User: The target is a GIY-YIG nuclease family protein from Cytophagales, possibly just one domain of it, and the binder is a nanobody.

Target sequence: MNRKGDRKKKPGEIEIQMEDVEIILGDDVVHLDKIINIVYCARCEVGYNSTIENYTIYLNKLDDILFVGQCAKCKNQVARYVETGENHSKAEVARHIRTIKKEFKVIKAKKL

Starting nanobody: EVQLVESGGGLVQAGGSLRLSCVASGIGANLNLMAWYRQPPGNERDWVATIIRERLYYADSVKGRFTVSRDNAKNTLYLQMNSLEPEDTATYYCWDIGRNIWGQGTLVTVSS

A model of the two together, with the target as the first chain:
Amino acid sequence: MNRKGDRKKKPGEIEIQMEDVEIILGDDVVHLDKIINIVYCARCEVGYNSTIENYTIYLNKLDDILFVGQCAKCKNQVARYVETGENHSKAEVARHIRTIKKEFKVIKAKKL
Amino acid sequence: EVQLVESGGGLVQAGGSLRLSCVASGIGANLNLMAWYRQPPGNERDWVATIIRERLYYADSVKGRFTVSRDNAKNTLYLQMNSLEPEDTATYYCWDIGRNIWGQGTLVTVSS
């Protein structure tokens, strides 16, 4: 079952790729595995013990990184925030990524 | 610590060309994640161009006229600006995205 395609973007969200996450995180990319594997699932009602799978990555209006996908155990939709918008340096990089994505959204067909 | 110094700005007539340099120095300096921004008088900084590893990105307003290149042996990022217009008048800054370090800027004035 493909659950990713059912969620609609919220205002101010843009879809980003893992490469973009790595650029925004910088040295903190070393924590990415923990971020993906310490996820709360309300259906399973276990602590932060779930893994997010089949996810799409967004940059939200606060310049936070948001993973939206499925709980590896029960397949319920789960989300995992990374509060990059609260870090001045990471927020500046996030805004840059947003700028690039807006420009290439318009001319994406010309790029190849 | 890494430092960035821009140079090559000046006064040029419309239609002319100018080449800016951004020299990165200090331990750990590299040119893998770099951008050019510009700040027109009385306005906010605008994105110009970006290098992310092997990929180049340009703002629509400069595409086809400006070219970014780098010389890793000299730790120098270049911005070749051709077909300059009065609207290109600005202070140009280079930015090390990965370290979030900005240069002090170099002024470009394009006269009619």
């Amino acid at each position: 079952m493909n659950r990713k395609g059912d969620r609609k973007k919220k205002p101010g969200e843009i879809e980003i790729q893992m490469e973009d996450v790595e650029i925004i995180l910088g040295d903190d990319v070393v924590h990415l595995d923990k971020i993906i594997n310490i996820v709360y699932c309300a259906r399973c009602e276990v602590g932060y013990n779930s893994t997010i799978e089949n996810y799409t990555i967004y940059l939200n209006k606060l310049d936070d990184i948001l993973f939206v996908g499925q709980c590896a155990k029960c397949k319920n939709q789960v989300a995992r925030y990374v509060e990059t918008g609260e870090n001045h340096s990471k927020a500046e990089v996030a805004r840059h990524i947003r700028t690039i994505k807006k420009e290439f959204k318009v001319i994406k067909a010309k790029k190849l | 610590e890494v430092q960035l110094v821009e140079s090559g700005g000046g006064l040029v007539q419309a239609g002319g060309s100018l080449r800016l340099s951004c020299v990165a120095s200090g331990i750990g300096a590299n040119l893998n994640l770099m951008a050019w921004y510009r700040q027109p008088p009385g306005n906010e900084r605008d994105w110009v161009a970006t290098i992310i590893r092997e990929r180049l990105y340009y703002a629509d307003s400069v595409k086809g006229r400006f070219t970014v290149s780098r010389d890793n042996a000299k730790n120098t990022l270049y911005l070749q600006m051709n077909s300059l217009e009065p609207e290109d008048t600005a202070t140009y800054y280079c930015w090390d995205i990965g370290r979030n370090i900005w240069g002090q800027g170099t002024l470009v004035t394009v006269s009619s």

Where is the site?

Advisor: It is mainly helical. The target's Ile23, Val93, His96, Ile100 and Phe104 offer a largely hydrophobic surface, bordered by its acidic Glu19, Glu92 and Glu103. The nanobody meets it with its CDR loops and framework. Numbering is sequential along each chain, not by an antibody scheme.

All structures and effects on binding here are a model's predictions, presumably reasonable guesses but not measurements. Each step is built on, and compared with, the best design so far.

User: What does I97F in CDR3 do?

Advisor: It outperforms the start in silico and is kept. The binder's Ile97 touches only the target's Val93, whereas phenylalanine also reaches Ile23 and His96. The larger ring probably fills this nonpolar space more fully.

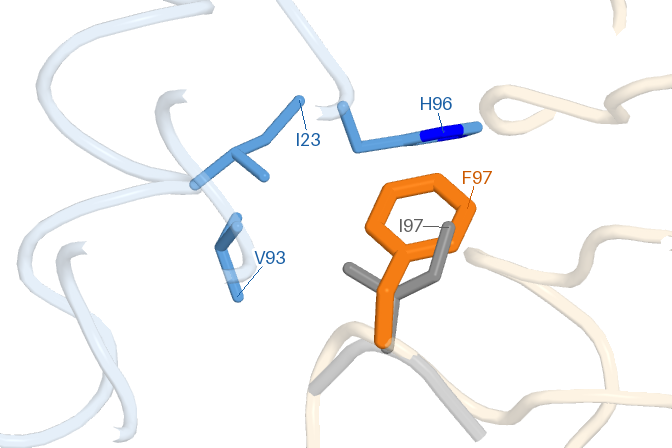
I97F beside the target's Ile23, Val93 and His96, with the old side chain gray, the new one orange and target residues blue. Each close-up shows one of several predicted models, with close polar atoms joined by dashes; the text goes by what most predictions agree on, which may be fewer bonds.

User: And L33I in CDR1 with F97M?

Advisor: The pair is predicted to bind much more weakly. Binder position 33 still meets the target's Ile23, but methionine at 97 gives up Ile23 and Val93, keeping only His96. Either the lost ring or isoleucine's different branching could be responsible.

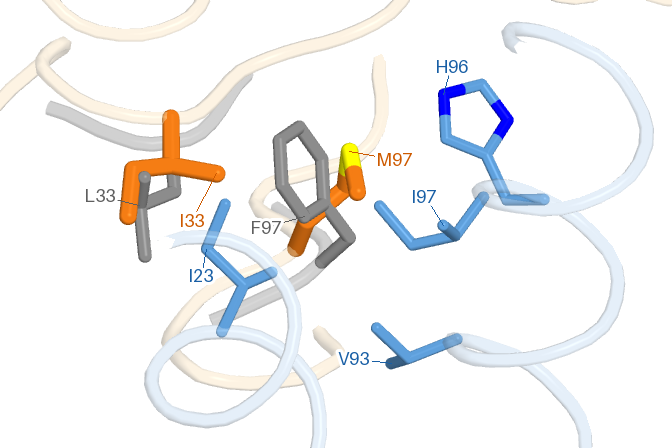
F97M and L33I near the target's Ile23, Val93 and His96.

User: What about Y57S in CDR2 and W95G in CDR3?

Advisor: They are expected to reduce affinity sharply. The binder's Trp95 lies against the target's Glu92, Val93 and His96, and glycine holds none of them. Serine at 57 touches the target's Thr99 and Ile100, but in a different pose. Removing both rings plausibly leaves too little to seat the nanobody.

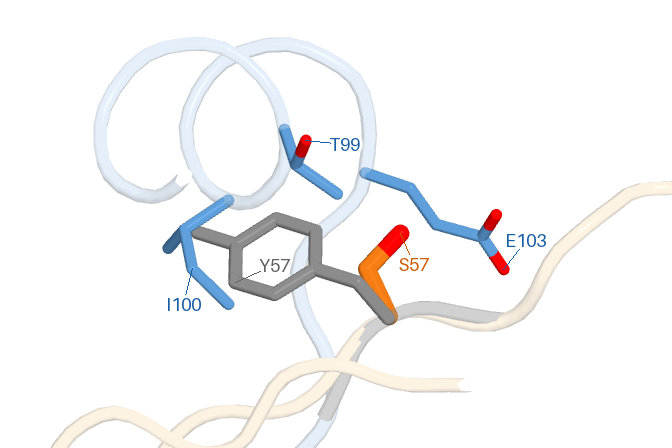
Y57S by the target's Thr99, Ile100 and Glu103, with the old binder laid onto the new pose.

User: How does L33F fare with N100D in CDR3?

Advisor: It underperforms badly in silico. The binder's Phe33 keeps leucine's contact with the target's Ile23. Aspartate at 100 preserves asparagine's hydrogen bond to the target's Ser89 but brings negative charge close to Glu92. Repulsion may contribute, though its effect is not isolated.

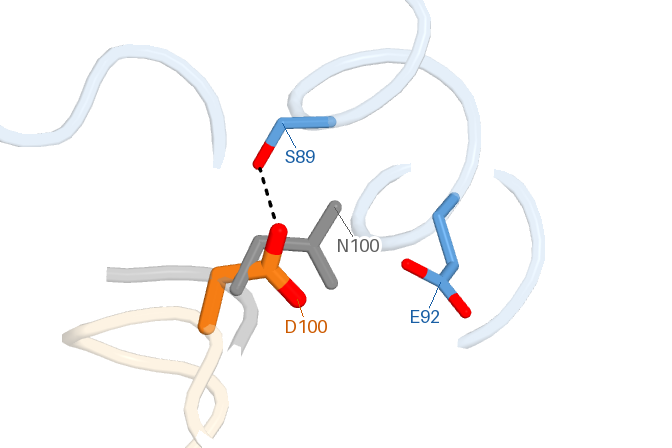
N100D with the target's Ser89 and Glu92.

User: Suppose L33F comes with R53L in CDR2?

Advisor: Again the prediction is much weaker binding. The binder's Arg53 loses its salt bridge to the target's Glu19, and leucine merely grazes Leu112. Phe33 still meets the target's Ile23, but it appears in both this variant and the previous one, so its bulk is also suspect.

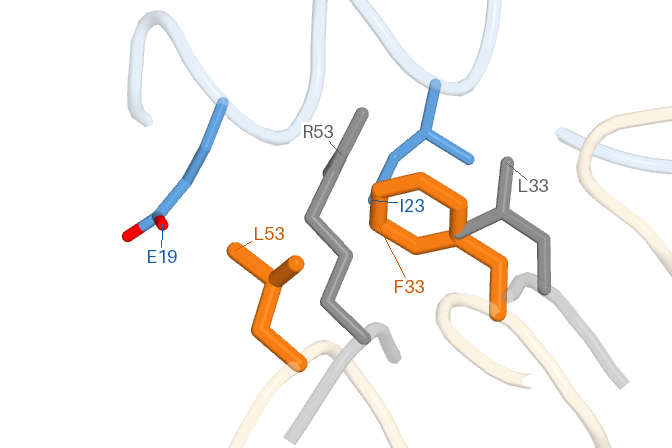
R53L and L33F with the target's Glu19 and Ile23.

User: What happens with T50Y and Y57L in CDR2?

Advisor: Affinity is expected to fall steeply. The binder's Thr50 hydrogen-bonds to the target's His96 and, like Tyr57, touches Ile100. The variant cannot be placed reliably, so its contacts are unknown. Tyrosine may be too large for threonine's space.

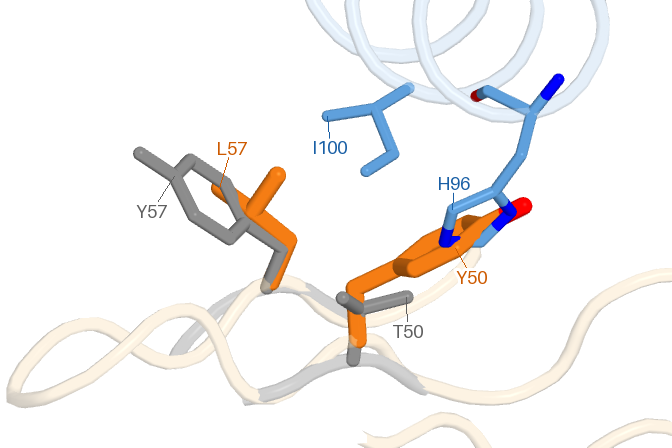
T50Y and Y57L by the target's His96 and Ile100, with the variant laid onto the earlier pose.

User: And I52Y in CDR2 with N100H?

Advisor: This design is predicted to bind more tightly, and both substitutions carry forward. The binder's Ile52 touches only the target's Ile23. Tyrosine adds the target's Glu19, Ile97 and Ile100 and hydrogen-bonds to Asp20. The binder's His100 keeps the bond to the target's Ser89, adds one to the Ile23 backbone, and rests against Lys90 and Val93. Both rings combine packing with hydrogen bonding, which seems to suit these partly polar surfaces.

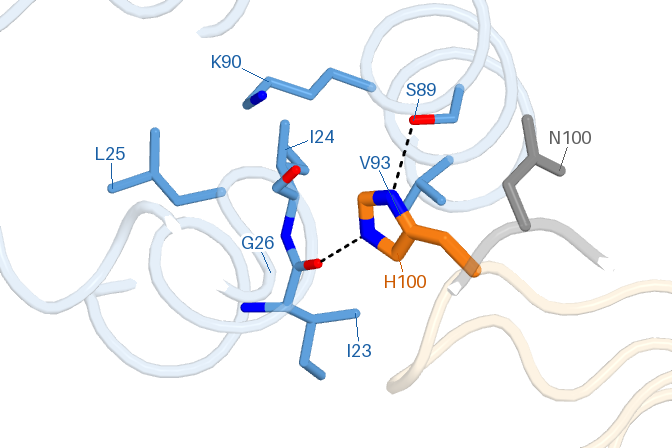
N100H among the target's Ile23, Ser89, Lys90 and Val93.

User: Does G28T in CDR1 matter?

Advisor: It performs about the same in silico and is not kept. Neither glycine nor threonine engages the target consistently. A salt bridge from the binder's Arg55 to the target's Glu19 disappears at no apparent cost.

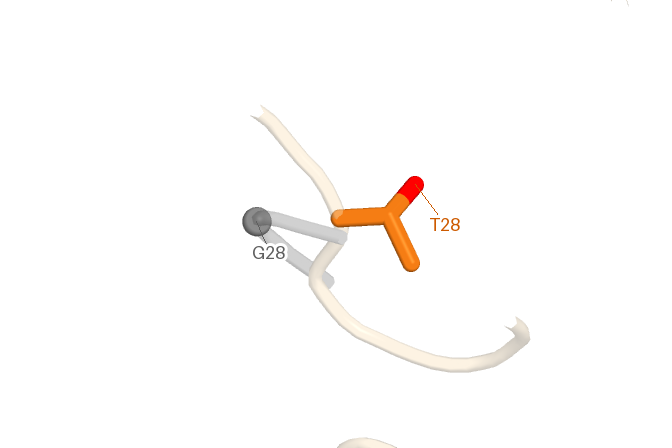
G28T, with no target residue close enough to draw.

User: What of Y57F and Y58H in CDR2?

Advisor: Much weaker binding is predicted. The binder's Tyr57 lies against the target's Ile100 and Phe104, while Tyr58 has no lasting contact. The variant's pose is uncertain, and the old contacts do not explain so large an effect from such modest changes.

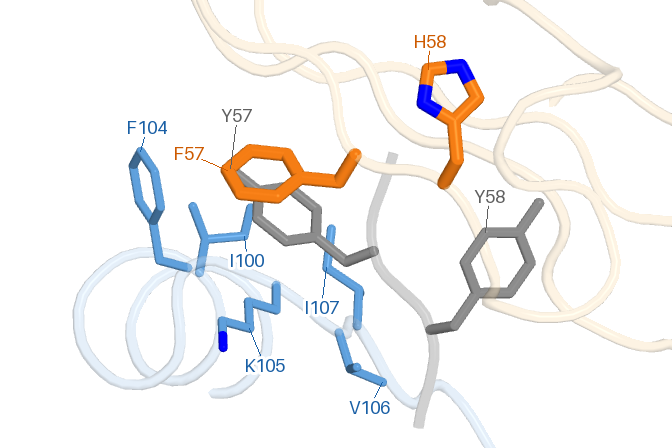
Y57F and Y58H near the target's Ile100 and Phe104.

User: How about Y52I, R53E and L56D, all in CDR2?

Advisor: The trio heavily underperforms the best design so far in silico. Isoleucine at 52 retains only the target's Ile23, position 53 loses its salt bridge to Glu19, and 56 leaves Leu112. The pose shifts, and the binder's His100 loses its hydrogen bonds. Extra acids probably suit this acidic edge poorly, though the missing tyrosine could matter too.

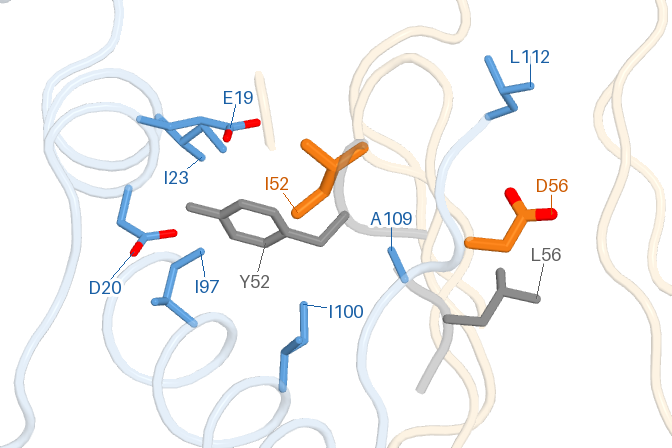
Y52I and L56D with the target's Glu19, Asp20, Ile23 and Leu112.

User: What do A35S in CDR1, Y58Q and G98R in CDR3 give?

Advisor: They are expected to reduce affinity greatly. Beforehand, the binder's Ala35 just brushes the target's His96, Gly98 skims Ile23 and Gly26, and Tyr58 has no regular partner. No dependable pose emerges afterward. Arginine might crowd the space glycine leaves, but that is a guess.

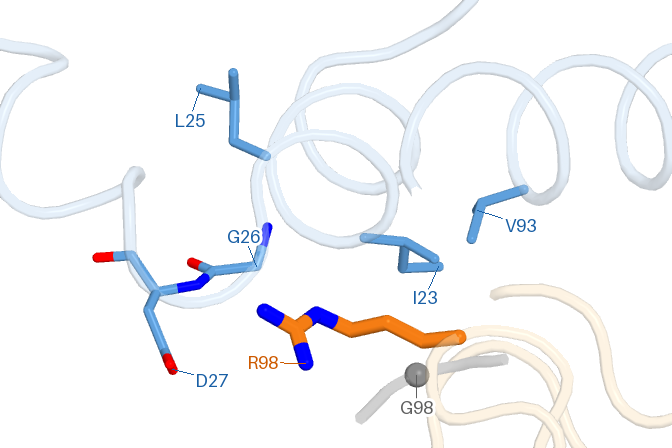
G98R near the target's Ile23, Gly26 and Asp27.

User: And R53E, E54P and F97R?

Advisor: This variant is predicted to bind far more weakly. Binder positions 53 and 54 lose the target's Glu19 and a faint touch on Leu112, respectively. Arginine at 97 keeps the target's Ile23 and Val93 and bonds to the Ile23 backbone, but leaves His96, and the binder's His100 loses its hydrogen bonds. Charge in this nonpolar spot may be costly, as may proline's constraint on CDR2.

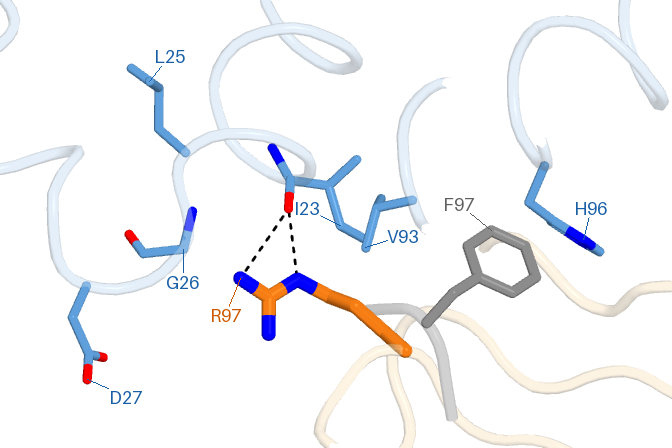
F97R among the target's Ile23, Val93 and His96.

User: What does Y52H do alone?

Advisor: It underperforms by a wide margin in silico, with no trustworthy pose. Histidine is shorter and more polar than tyrosine, so it probably cannot both cover the target's Ile23, Ile97 and Ile100 and reach Asp20.

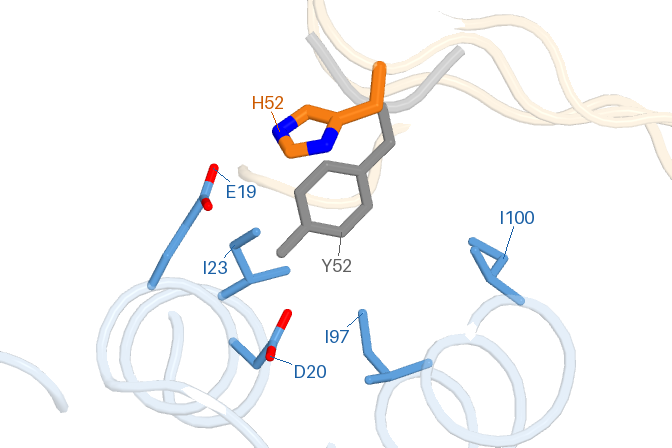
Y52H by the target's Asp20, Ile23, Ile97 and Ile100, with the variant laid onto the earlier pose.

User: What about I51Y in CDR2, G98A and H100Y?

Advisor: A large loss of affinity is expected. The binder's Ile51 normally touches the target's Leu112, Gly98 lies near Gly26, and His100 bonds to Ser89 and the Ile23 backbone. Every substitution adds bulk, so crowding is possible, but the pose is too uncertain to tell.

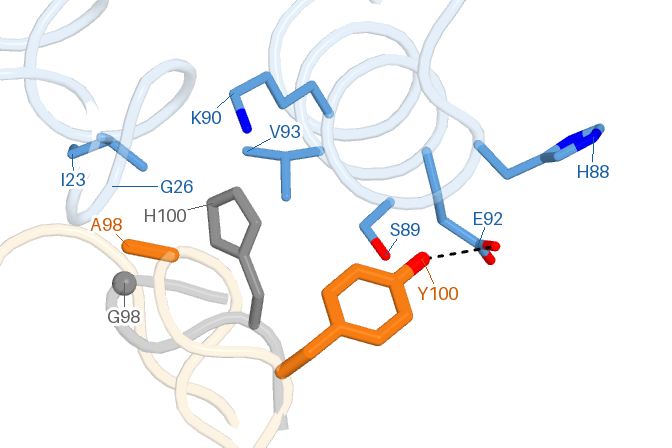
H100Y and G98A near the target's Ile23, Gly26, Ser89 and Val93.

User: And Y52A by itself?

Advisor: It is predicted to bind more weakly. Alanine keeps none of tyrosine's contacts, and the binder's His100 also loses its hydrogen bonds, suggesting that Tyr52 steadies the wider interface. Lost contacts alone do not explain why alanine costs less than histidine.

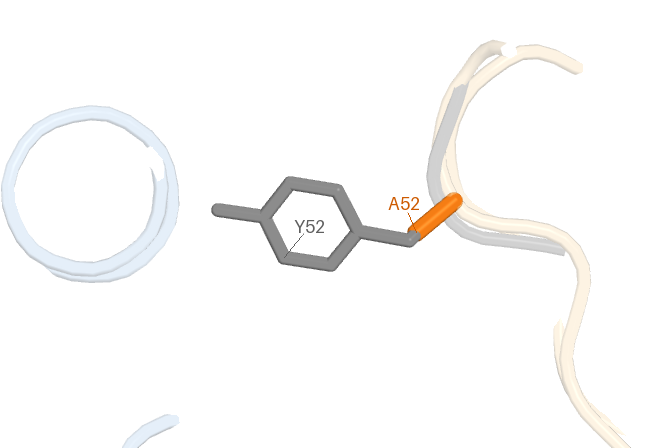
Y52A with the old binder laid onto the new pose and no target residue close enough to draw.

User: What if Y52I and F97I restore both isoleucines?

Advisor: That underperforms in silico. Binder position 52 falls back to the target's Ile23 alone, and 97 to Val93. The binder's His100 remains but loses its hydrogen bonds, so it may depend on support from these other positions.

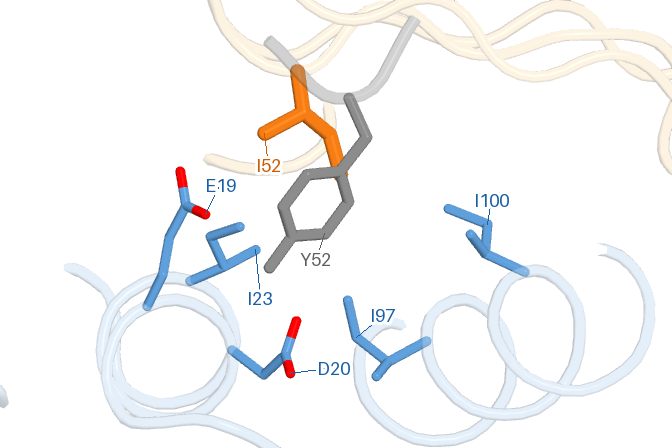
Y52I with the target's Asp20, Ile23, Ile97 and Ile100.

User: How do N32D and L33N in CDR1 fare with F97L?

Advisor: Together they are expected to enhance affinity, and all three are kept. Binder position 32 stays off the target, Asn33 only grazes the target's Ile23, and Leu97 keeps just His96. These thinner contacts do not explain the gain. Elsewhere, the binder's Arg53 adds a salt bridge to the target's Asp20, although it also nears the like-charged Lys101. Smaller side chains may let the loops settle differently, but no single substitution can take the credit.

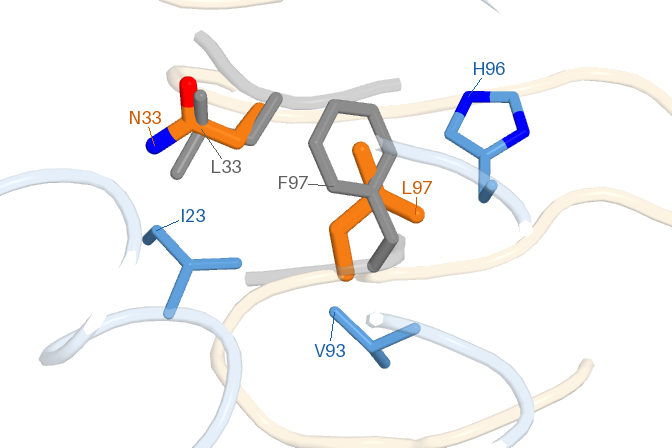
F97L and L33N with the target's Ile23, Val93 and His96.

User: What comes of R53N with Y57I?

Advisor: Predicted binding is essentially unchanged, so neither is adopted. Asparagine gives up the salt bridges to the target's Glu19 and Asp20 but avoids Lys101. Isoleucine keeps the target's Ile100 and Phe104, trading Ala109 for Glu103. Unless the effects cancel, neither the binder's Arg53 nor a ring at 57 is essential here.

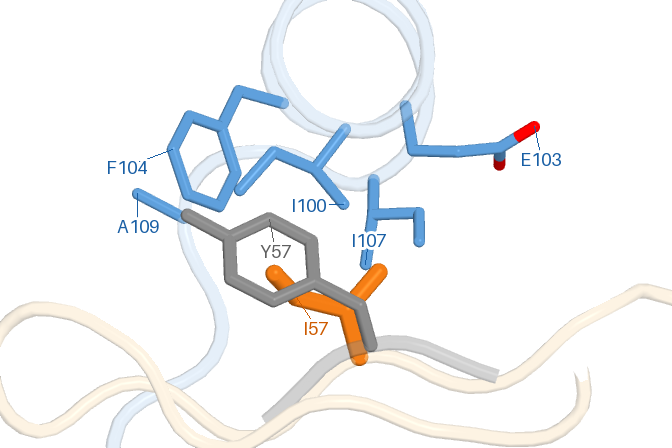
Y57I against the target's Ile100, Glu103 and Phe104.

User: And Y52E, G98M and H100F?

Advisor: They are predicted to bind much more weakly. Glutamate at 52 replaces a hydrogen bond to the target's Asp20 with like-charge proximity. Phenylalanine at 100 still touches the target's Ser89 and Val93 but cannot make histidine's hydrogen bonds. Methionine at 98 rests on the target's Ile23 and Gly26, apparently without compensating.

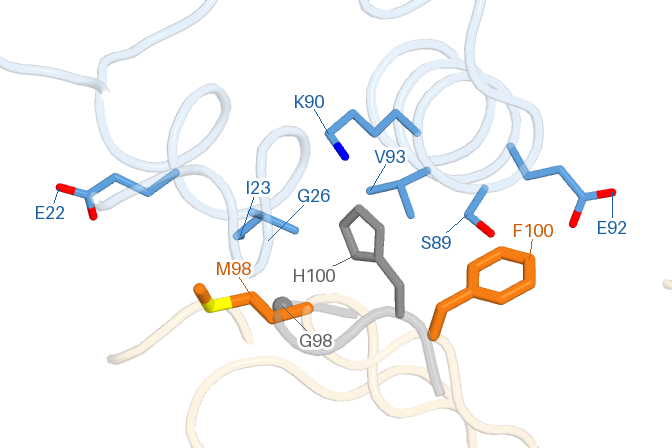
H100F and G98M near the target's Ile23, Gly26, Ser89 and Val93.

User: Which design is best overall?

Advisor: The one carrying N32D, L33N, I52Y, I97L and N100H. It far outperforms the start in silico, with a confidently predicted interface.

Final sequence: EVQLVESGGGLVQAGGSLRLSCVASGIGANLDNMAWYRQPPGNERDWVATIYRERLYYADSVKGRFTVSRDNAKNTLYLQMNSLEPEDTATYYCWDLGRHIWGQGTLVTVSS

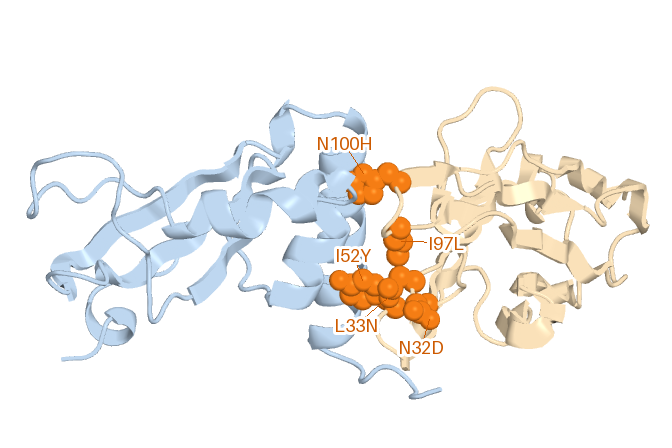
The final complex, with the target pale blue, the binder pale orange and side chains that differ from the start as orange spheres.

User: What does this target want from a binder?

Advisor: The predictions favor a largely nonpolar core with well-placed hydrogen bonds. Binder Tyr52 has the clearest support, covering the target's Ile23, Ile97 and Ile100 while bonding to Asp20. Binder His100 complements it, bonding to the target's Ser89 and the backbone of Ile23 and Ile24, though it is never changed alone.

Around the target's His96, the favored design keeps hydrogen bonds from the binder's Tyr37 and Thr50 and packing from Trp47 and Trp95. Binder position 97 suits phenylalanine or, alongside Asp32 and Asn33, leucine. Position 57 works with tyrosine or, alongside Asn53, isoleucine against the target's Ile100 and Phe104. The binder's CDR2 backbone also bonds to the target's Lys110 and Leu112.

The predictions disfavor replacing the binder's Tyr52. More tentatively, since the evidence comes from combined substitutions, they argue against acids facing the target's Glu19, Asp20 or Glu92, removing the binder's Trp95, and adding bulk at binder positions 33, 50 or 98.